Scientist: The target is a DUF3347 domain-containing protein from Flavobacteriaceae.

Target sequence: MKKILVYAMAAFLVACGENKSGNKSEEQVLEVDTLAEKKEAQKHVSAERDAVIEDELIASVYDQYNKIKTALVNSDPKTAKMVAVELIKSAGPELENTGLRESLSVMGNTENIDEQRESFSAFTAVVKNMVEGKISSGTIYYDYCPMAFNGKGAYWLTNEENIQNPYFGDKMLNCGTVDAKLQ

Starting minibinder sequence: MTNEEKRKIGLHILQEAYKLIIKDYVKEYEKYLDKPEDEKYAVMHAYFDQYMAARKAIIEKYS

Computed backbone of the complex, before any changes:
Amino acid sequence: MKKILVYAMAAFLVACGENKSGNKSEEQVLEVDTLAEKKEAQKHVSAERDAVIEDELIASVYDQYNKIKTALVNSDPKTAKMVAVELIKSAGPELENTGLRESLSVMGNTENIDEQRESFSAFTAVVKNMVEGKISSGTIYYDYCPMAFNGKGAYWLTNEENIQNPYFGDKMLNCGTVDAKLQ
Amino acid sequence: MTNEEKRKIGLHILQEAYKLIIKDYVKEYEKYLDKPEDEKYAVMHAYFDQYMAARKAIIEKYS
């Protein structure tokens, strides 16, 4: 219904305003933002991997996946490209039939973050297939954002239950749910 | 079926139905894609809040 969008916008604006006005302790962050290079002091970091992946090649691929994911969470296309190039170079013959190199080719050849995020979904699918059944203990989380790519939705892998969205970064950082646990 | 199984099915149906809902409103979505950034993300937050409310209801029903 067209009125649903109007109600949602009005409710959102009211709730957002009321919530912000009720808490002064968070206002200190705004002062930091006005003083300097504001957002750089607040870069998002990934939790360390708790999951044990016995295959060292797969573990290395996943850890580099997590670096790319974190770069996209931080809207950092240079780091995402750099790690993608390094992973392409280190992908030896054992990984040739996984689709890994193909899934990284766009990210390794652009600094356009929208293009990188579009290809990250396919890269996630490749890495998920590689780690499934290879986790001897601990958990890798399989997260989903319903709003990505104009509502098509998209997934990512992460070390933690806390939601840090790589498709939107700070614009919709908490857009996500834990869809599954890989164990 | 257990409550856990019903919950998983319900959440899957929600996810697929939400894709159809977005497709049905693609033209409205496209109007907001060309709007100022704050207005565009306000719409996206509203849709996400609706999704999360429906998700919460399913989880509570089959907890």

Colleague: All the structures and binding effects we discuss are computed predictions, not measurements.

Scientist: What happens when the binder's Glu37 goes to Ala and Ala46 to Leu?

Colleague: Predicted binding is essentially unchanged, so the starting design stays. Both sit in the second helix. Ala37 gives up glutamate's salt bridge to target Lys171, and neither residue at 46 keeps contact with the target. The binder shifts, and its His45 gains a hydrogen bond to the Lys171 backbone, which may offset the loss.

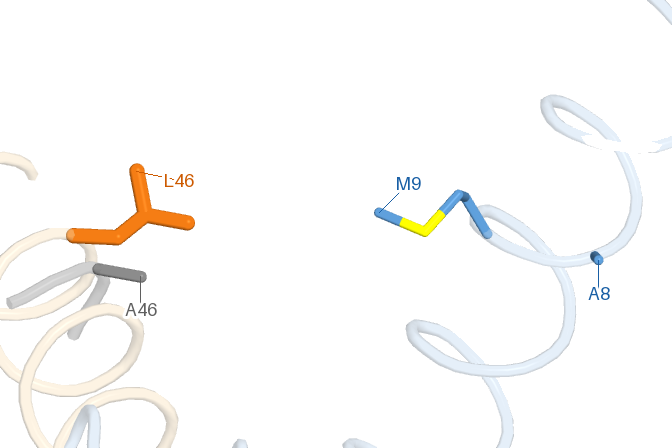
Ala46 to Leu near target Ala8 and Met9, with the old side chain gray, the new one orange and target residues blue. These views use one predicted model apiece and draw its polar contacts as dashes; only those that persist from model to model count as bonds in the text.

Scientist: What about Tyr25 to Met, in the first helix?

Colleague: That is expected to be a stronger binder, and becomes the best design so far. The tyrosine had no lasting contact, while the flexible, nonpolar methionine grazes target Met147. The binder also resettles, with its His45 hydrogen bonding to the backbone of target Lys171. That bond appeared in the previous variant without a net gain, so it may not be the explanation.

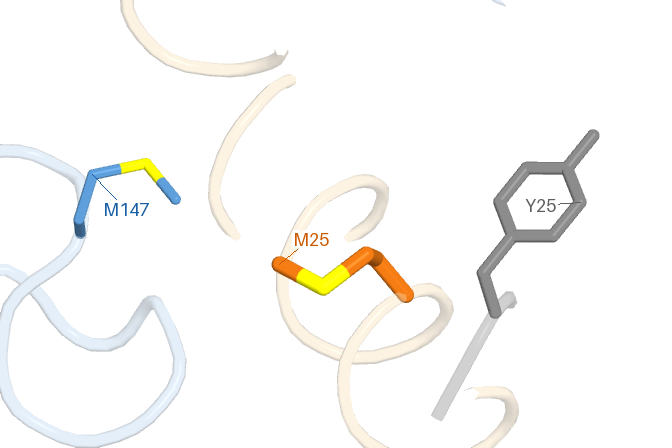
Tyr25 to Met beside target Met147.

Scientist: And Met25 to Ser?

Colleague: The change is computed to be unfavorable, so Met25 stays. Small, polar serine loses the light touch on target Met147, and binder Arg55 loses its hydrogen bond to the backbone of target Val178. Since tyrosine also fell short, a flexible nonpolar side chain may suit this version of the binder.

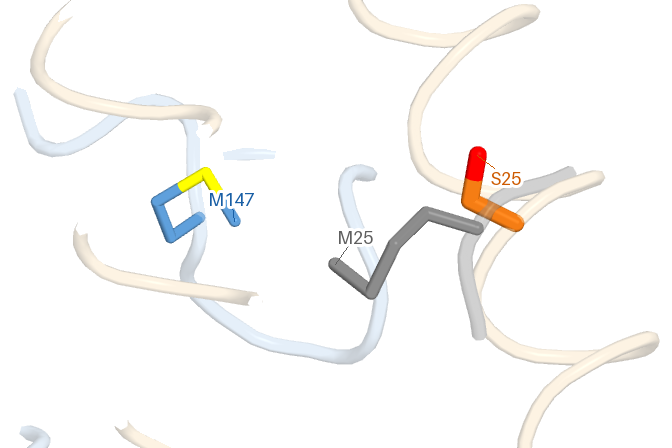
Met25 to Ser beside target Met147.

Scientist: Suppose we combine Lys19 to Gly, Lys23 to Arg, Lys35 to Ile and Phe48 to Leu.

Colleague: We get what is expected to be a weaker binder, and keep none of it. In the second helix, Phe48 lay against target Pro146, Met147, Cys175 and Gly176. The smaller leucine reaches Met172 but lets go of Pro146 and Gly176. In the first helix, Gly19 loses lysine's contact with target Lys152, and glycine tends to destabilize helices. Arg23 only brushes target Asn150, as before, and loop position 35 stays clear. Either loss of bulk could be responsible.

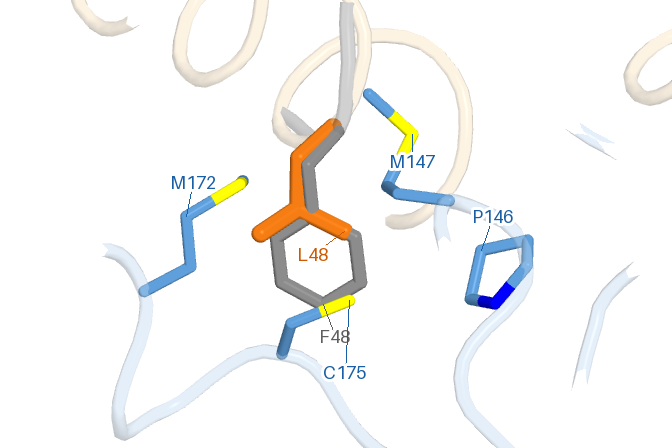
Phe48 to Leu among target Pro146, Met147, Met172 and Cys175.

Scientist: How do Glu28 to Lys and His45 to Gln fare together?

Colleague: The pair is computed to be favorable, and both carry forward. Gln45 still rests against target Met172, but trades histidine's hydrogen bond to the Lys171 backbone for one to Asn174. Its flexible amide can both donate and accept hydrogen bonds, which suits an asparagine partner. Position 28 makes no contact either way, though its charge reversal could contribute.

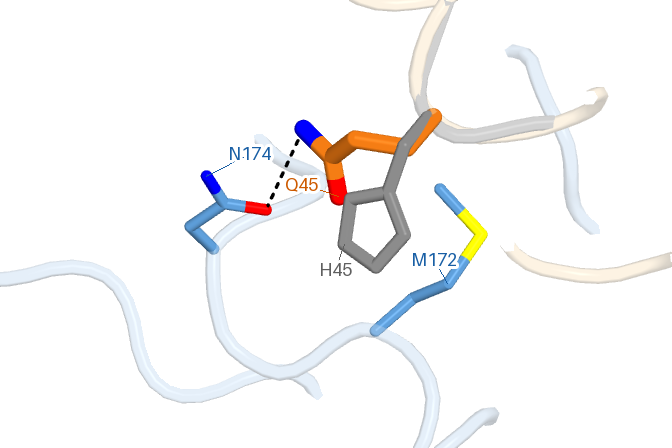
His45 to Gln beside target Met172 and Asn174.

Scientist: Take Gln15 to Asn, Lys19 to Ser, Asp38 to Tyr and Met44 to Ser.

Colleague: This variant is expected to be a much weaker binder and is set aside. Met44, in the second helix, nestled against target Met147, Phe168 and Met172, a hydrophobic cluster that serine hardly reaches. That is a plausible main cost. Ser19 also swaps lysine's packing for a hydrogen bond to the backbone of target Gly151. Asn15 stays against target Tyr144, and position 38 remains out of contact.

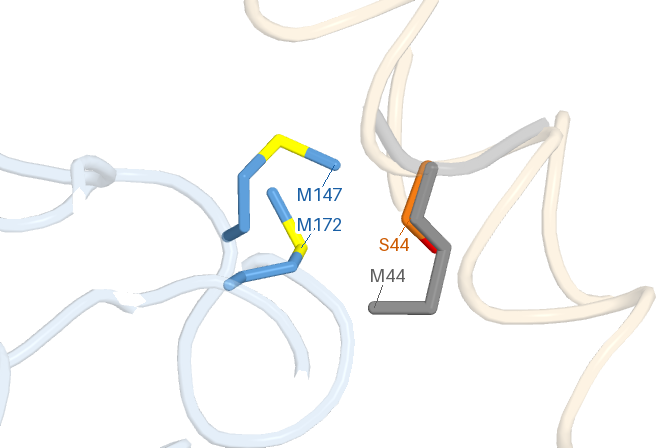
Met44 to Ser beside target Met147 and Met172.

Scientist: What of Leu33 to Lys with Phe48 to Trp?

Colleague: Together they are computed to be unfavorable, so neither is adopted. Loop position 33 is off the interface. The larger tryptophan adds target Met172 and Thr177 to phenylalanine's contacts, and hydrogen bonds to the Asn174 backbone, as its ring NH allows. But the binder moves: its Tyr47 leaves target Met147, Tyr51 leaves Pro146, and Arg55 loses its bond to Val178. Those losses may outweigh the local gain.

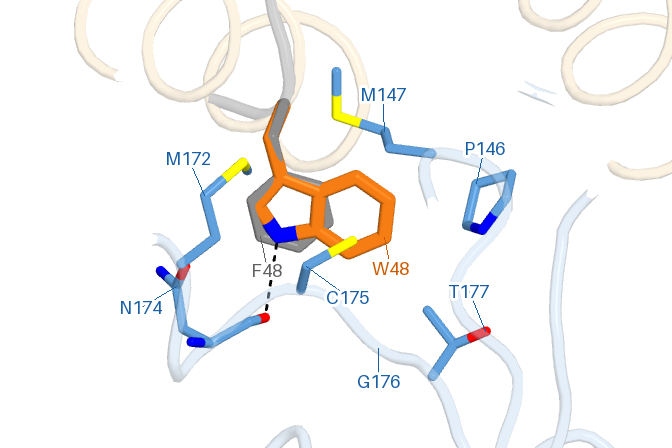
Phe48 to Trp among target Pro146, Met147, Met172 and Asn174 through Thr177.

Scientist: And Phe48 to Trp with His12 to Phe?

Colleague: A far weaker binder is expected, and it is dropped. Trp48 makes the same contacts, while position 12 makes none before or after. Binder Tyr18 gains target Pro146, but Tyr47 and Tyr51 again disengage, and Ile22 comes off target Gly151. The contacts don't clearly explain the size of the drop.

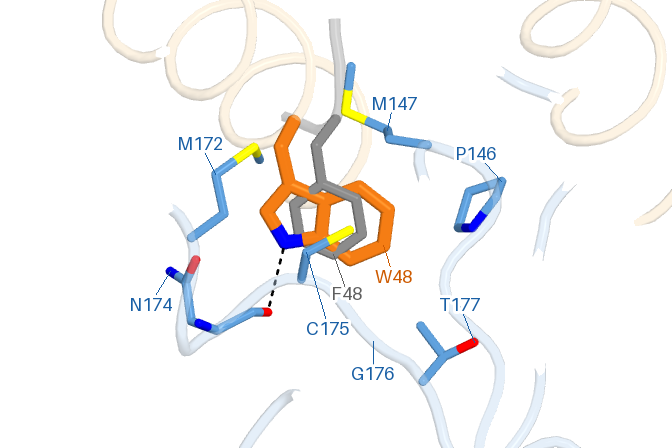
Phe48 to Trp, in the Phe12 variant, with target Pro146, Met147 and Asn174.

Scientist: Phe48 to Trp with Lys27 to Glu?

Colleague: That pairing is computed to be unfavorable and isn't kept. Position 27 stays off the target, and Trp48 sits as before. The first helix gains contacts, including a hydrogen bond from Lys19 to target Tyr144. In the second, Tyr41 leaves target Met172, and the Tyr47 and Arg55 contacts go. The binder seems to trade one helix's fit for the other's.

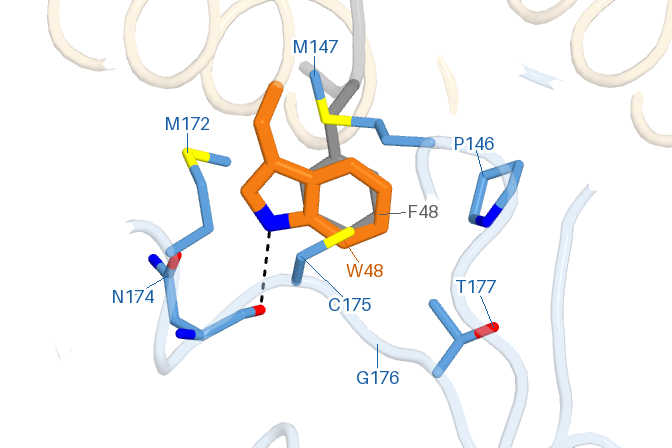
Phe48 to Trp, in the Glu27 variant, with target Met147, Met172 and Asn174.

Scientist: Consider Gln15 to Arg, Asp24 to Glu, Asp34 to Ile and Phe48 to Trp.

Colleague: It is expected to be a weaker binder, so the best design so far stands. Arg15 stays against target Tyr144 and adds a salt bridge to Asp179, while positions 24 and 34 make no contact. Trp48 keeps its broad reach, and binder Lys19 gains target Tyr144, Pro146 and the Lys152 backbone. The Tyr47 and Arg55 contacts are lost again. Exposed salt bridges compete with water, so this one may be worth little.

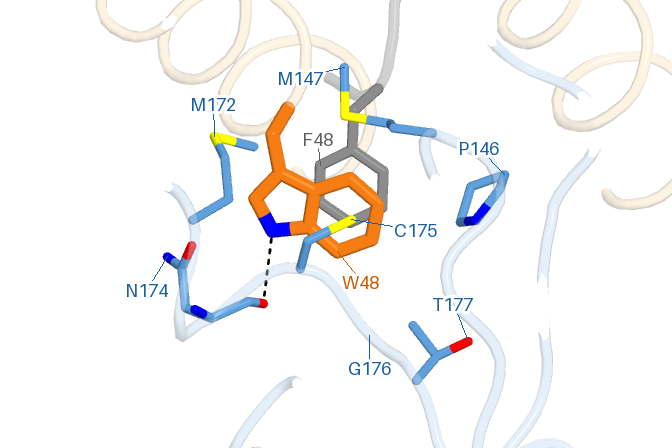
Phe48 to Trp, in the Arg15 variant, with target Pro146, Asn174 and Thr177.

Scientist: Now Gln15 to Val, Met25 to Tyr, Leu33 to Lys and Phe48 to Trp?

Colleague: This combination is computed to be favorable and becomes the best design so far. Val15 meets target Pro146 instead of Tyr144, a compact nonpolar group against a nonpolar ring. Tyr25 gives up the touch on target Met147, and Lys33 stays clear. Trp48 and Lys19 bind as in the previous variant, and Tyr47 and Arg55 lose the same contacts. Lys33 and Trp48 were unfavorable as a pair, so Val15, Tyr25 or both make the difference. Valine may suit the position the binder takes with tryptophan.

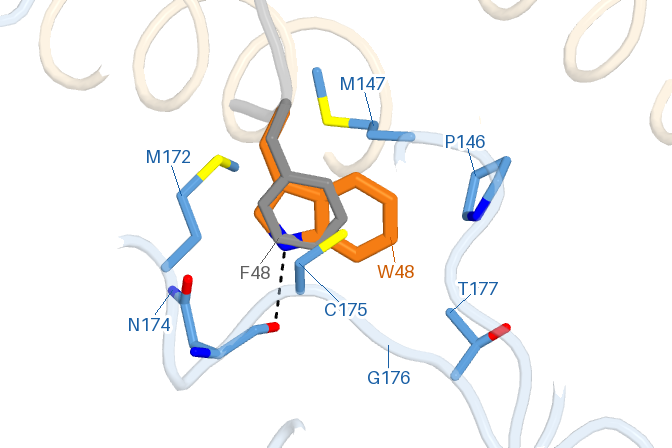
Phe48 to Trp, in the Val15 variant, with target Pro146, Met147 and Asn174.

Scientist: What does Ser63 to Ala do?

Colleague: It is computed to be neutral, and serine stays. This is the binder's last residue, and neither side chain engages the target.

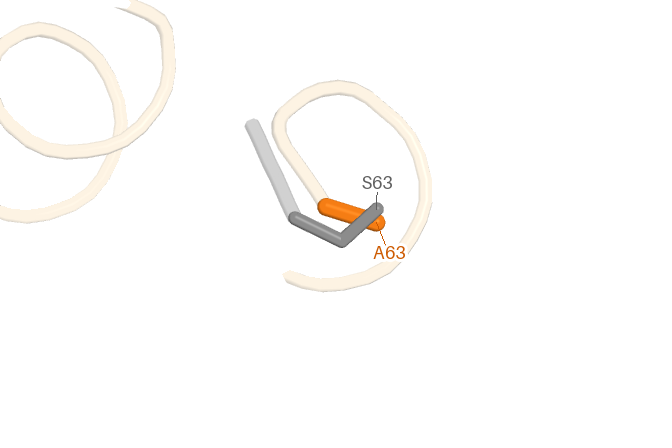
Ser63 to Ala, with no target residue close enough to draw.

Scientist: How about Val26 to Thr, Glu30 to Gly, Glu39 to Thr and Trp48 to Gln?

Colleague: Those are computed to be strongly unfavorable and are discarded. The binder can't be placed reliably, so only the old contacts are informative. Val26 rested against target Asn150, Glu30 skimmed it, and Glu39 made no contact. Trp48 spanned the surface from target Pro146 to Thr177, which glutamine's smaller, polar side chain probably cannot cover. Gly30 might also loosen the first helix.

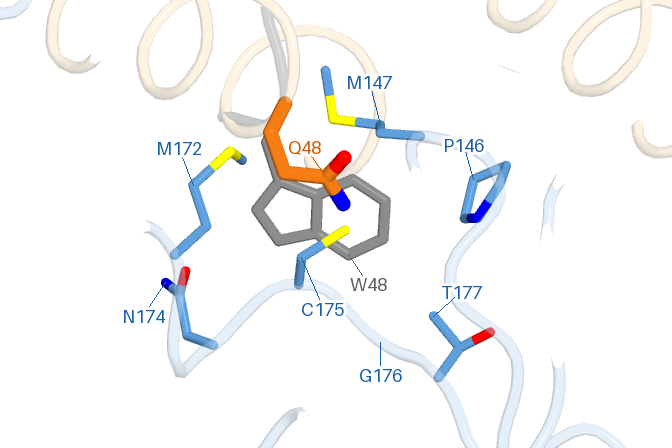
Trp48 to Gln, laid onto the earlier pose, with target Pro146, Met147 and Asn174.

Scientist: And Tyr41 to Leu with Tyr51 to Glu?

Colleague: Expect a much weaker binder, so both tyrosines remain in the second helix. Leu41 keeps target Phe168 and Lys171 but no longer reaches Met172. Glu51 loses a slight contact with target Pro146 and brings charge near a nonpolar patch. As the binder moves, Val15 and Lys19 also leave Pro146, and Lys19's bond to Tyr144 breaks. One or both rings may help seat the whole binder.

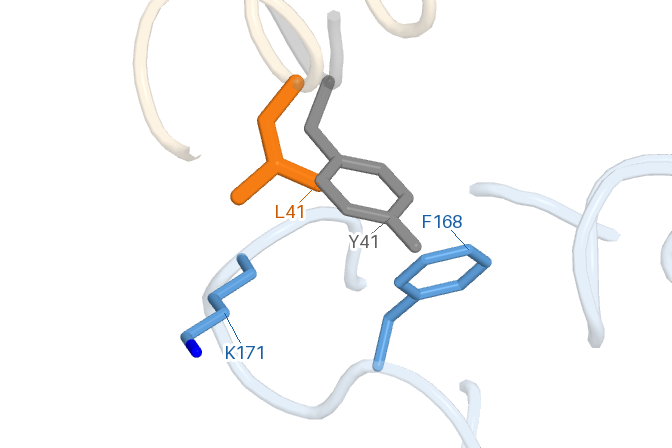
Tyr41 to Leu beside target Phe168 and Lys171.

Scientist: What about Pro36 to Asp and Ala54 to Leu?

Colleague: The result is expected to be a stronger binder, and both changes are kept. Neither position contacts the target before or after, so the contacts don't explain it. Asp36, in the loop, might stabilize the start of the second helix, or Leu54 might improve the binder's own packing, helping it settle into a different position.

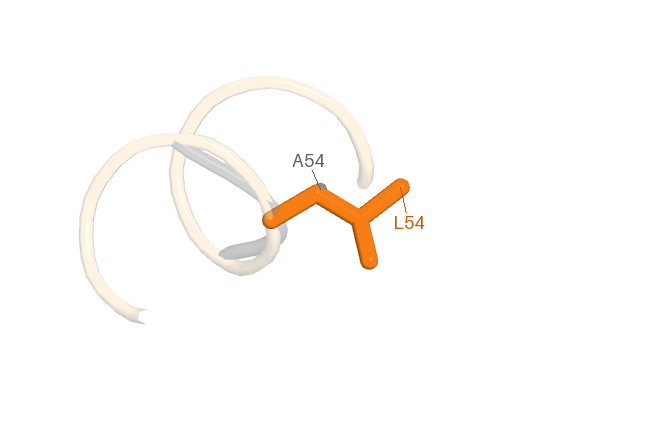
Ala54 to Leu, with no target residue close enough to draw.

Scientist: Lys19 to Ile with Tyr47 to Leu?

Colleague: That is computed to be unfavorable and isn't kept. Lysine's long chain lay along target Pro146, Gly151 and Lys152, with hydrogen bonds to Tyr144 and the Lys152 backbone. Isoleucine, shorter and lacking the amine, retains only Pro146. Binder Ile22 also leaves target Asn150 and Gly151, though Lys23 picks up Gly151. Leu47 grazes target Met147 just as tyrosine did, so position 19 is the likelier cause.

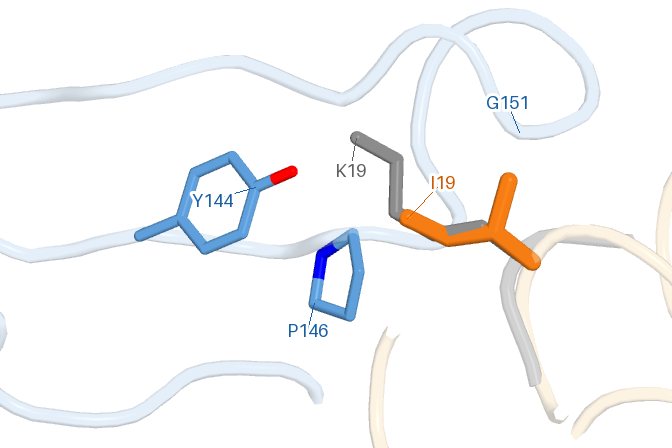
Lys19 to Ile beside target Tyr144, Pro146 and Gly151.

Scientist: Then Val15 to Glu, Lys33 to Glu, Trp48 to Tyr and Ser63 to Ala?

Colleague: A far weaker binder is expected, and the variant is dropped. Glu15 leaves target Pro146 to hydrogen bond with Tyr144, while binder Lys19 loses Tyr144, Pro146 and Gly151. Tyr48 bonds to the backbones of target Asn174 and Gly176 but covers less surface, missing Thr177. Positions 33 and 63 stay clear. The new polar bonds apparently don't repay what is lost.

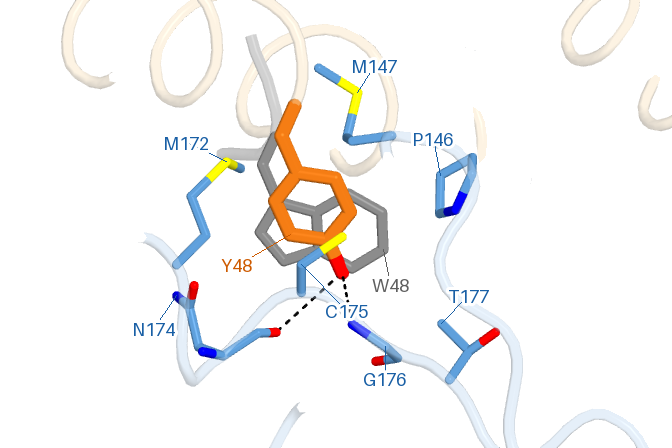
Trp48 to Tyr among target Pro146, Met147, Met172 and Asn174 through Thr177.

Scientist: And Val43 to Ala with Tyr47 to Trp?

Colleague: They are computed to be strongly unfavorable, so neither stays. Position 43 makes no contact, and Trp47 loses tyrosine's faint touch on target Met147. Binder Ile22 slips off target Asn150, while Gln45 gains Met172. Such small differences hardly explain the drop, though the binder's own packing may be disturbed.

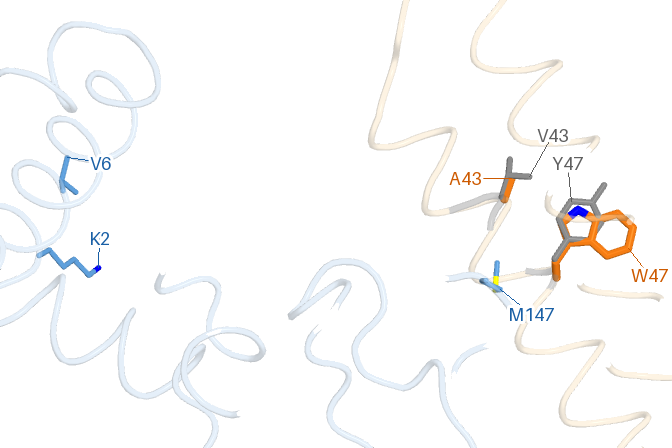
Tyr47 to Trp and Val43 to Ala, with target Lys2, Val6 and Met147.

Scientist: Which design comes out best overall?

Colleague: The one that added Asp36 and Leu54, which also carries Val15, Lys28, Lys33, Gln45 and Trp48. It is expected to be a far stronger binder than the start, and its interface is predicted with confidence.

Final sequence: MTNEEKRKIGLHILVEAYKLIIKDYVKKYEKYKDKDEDEKYAVMQAYWDQYMALRKAIIEKYS

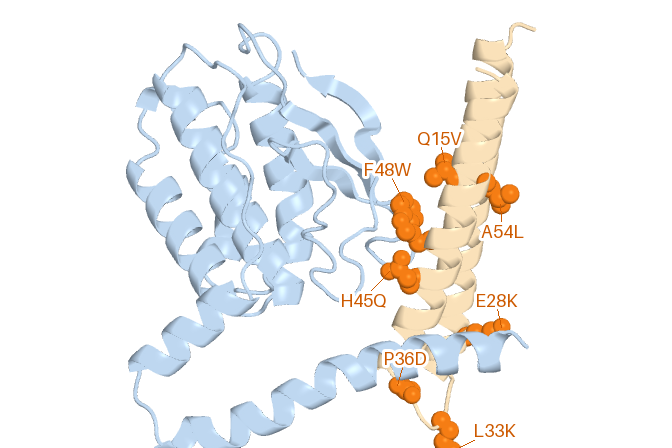
The final complex, with the target pale blue, the binder pale orange and side chains that differ from the start as orange spheres.

Scientist: So what does this target want from a binder?

Colleague: The predictions favor hydrophobic cover for its loops around Pro146, Met147 and Met172. On the binder's second helix, that means a large aromatic at 48, methionine at 44 against target Met147, Phe168 and Met172, and tyrosine at 41 beside it. Gln45 and Trp48 supply hydrogen bonds to target Asn174, while Met52 and Arg55 rest against Thr177.

On the first helix, they favor a compact nonpolar residue at 15 against target Pro146, a long lysine at 19 reaching Tyr144 and the Lys152 backbone, and nonpolar Ile22 and Val26 along the Asn150 loop. Tryptophan at 48 is favored only in the right company, here with Val15 and Tyr25.

They disfavor variants that shrink 19, 41, 44 or 48, put charge at 15 or enlarge 47, although each of those came with other changes. Avoid pursuing an extra salt bridge or hydrogen bond at the expense of how both helices sit on the target.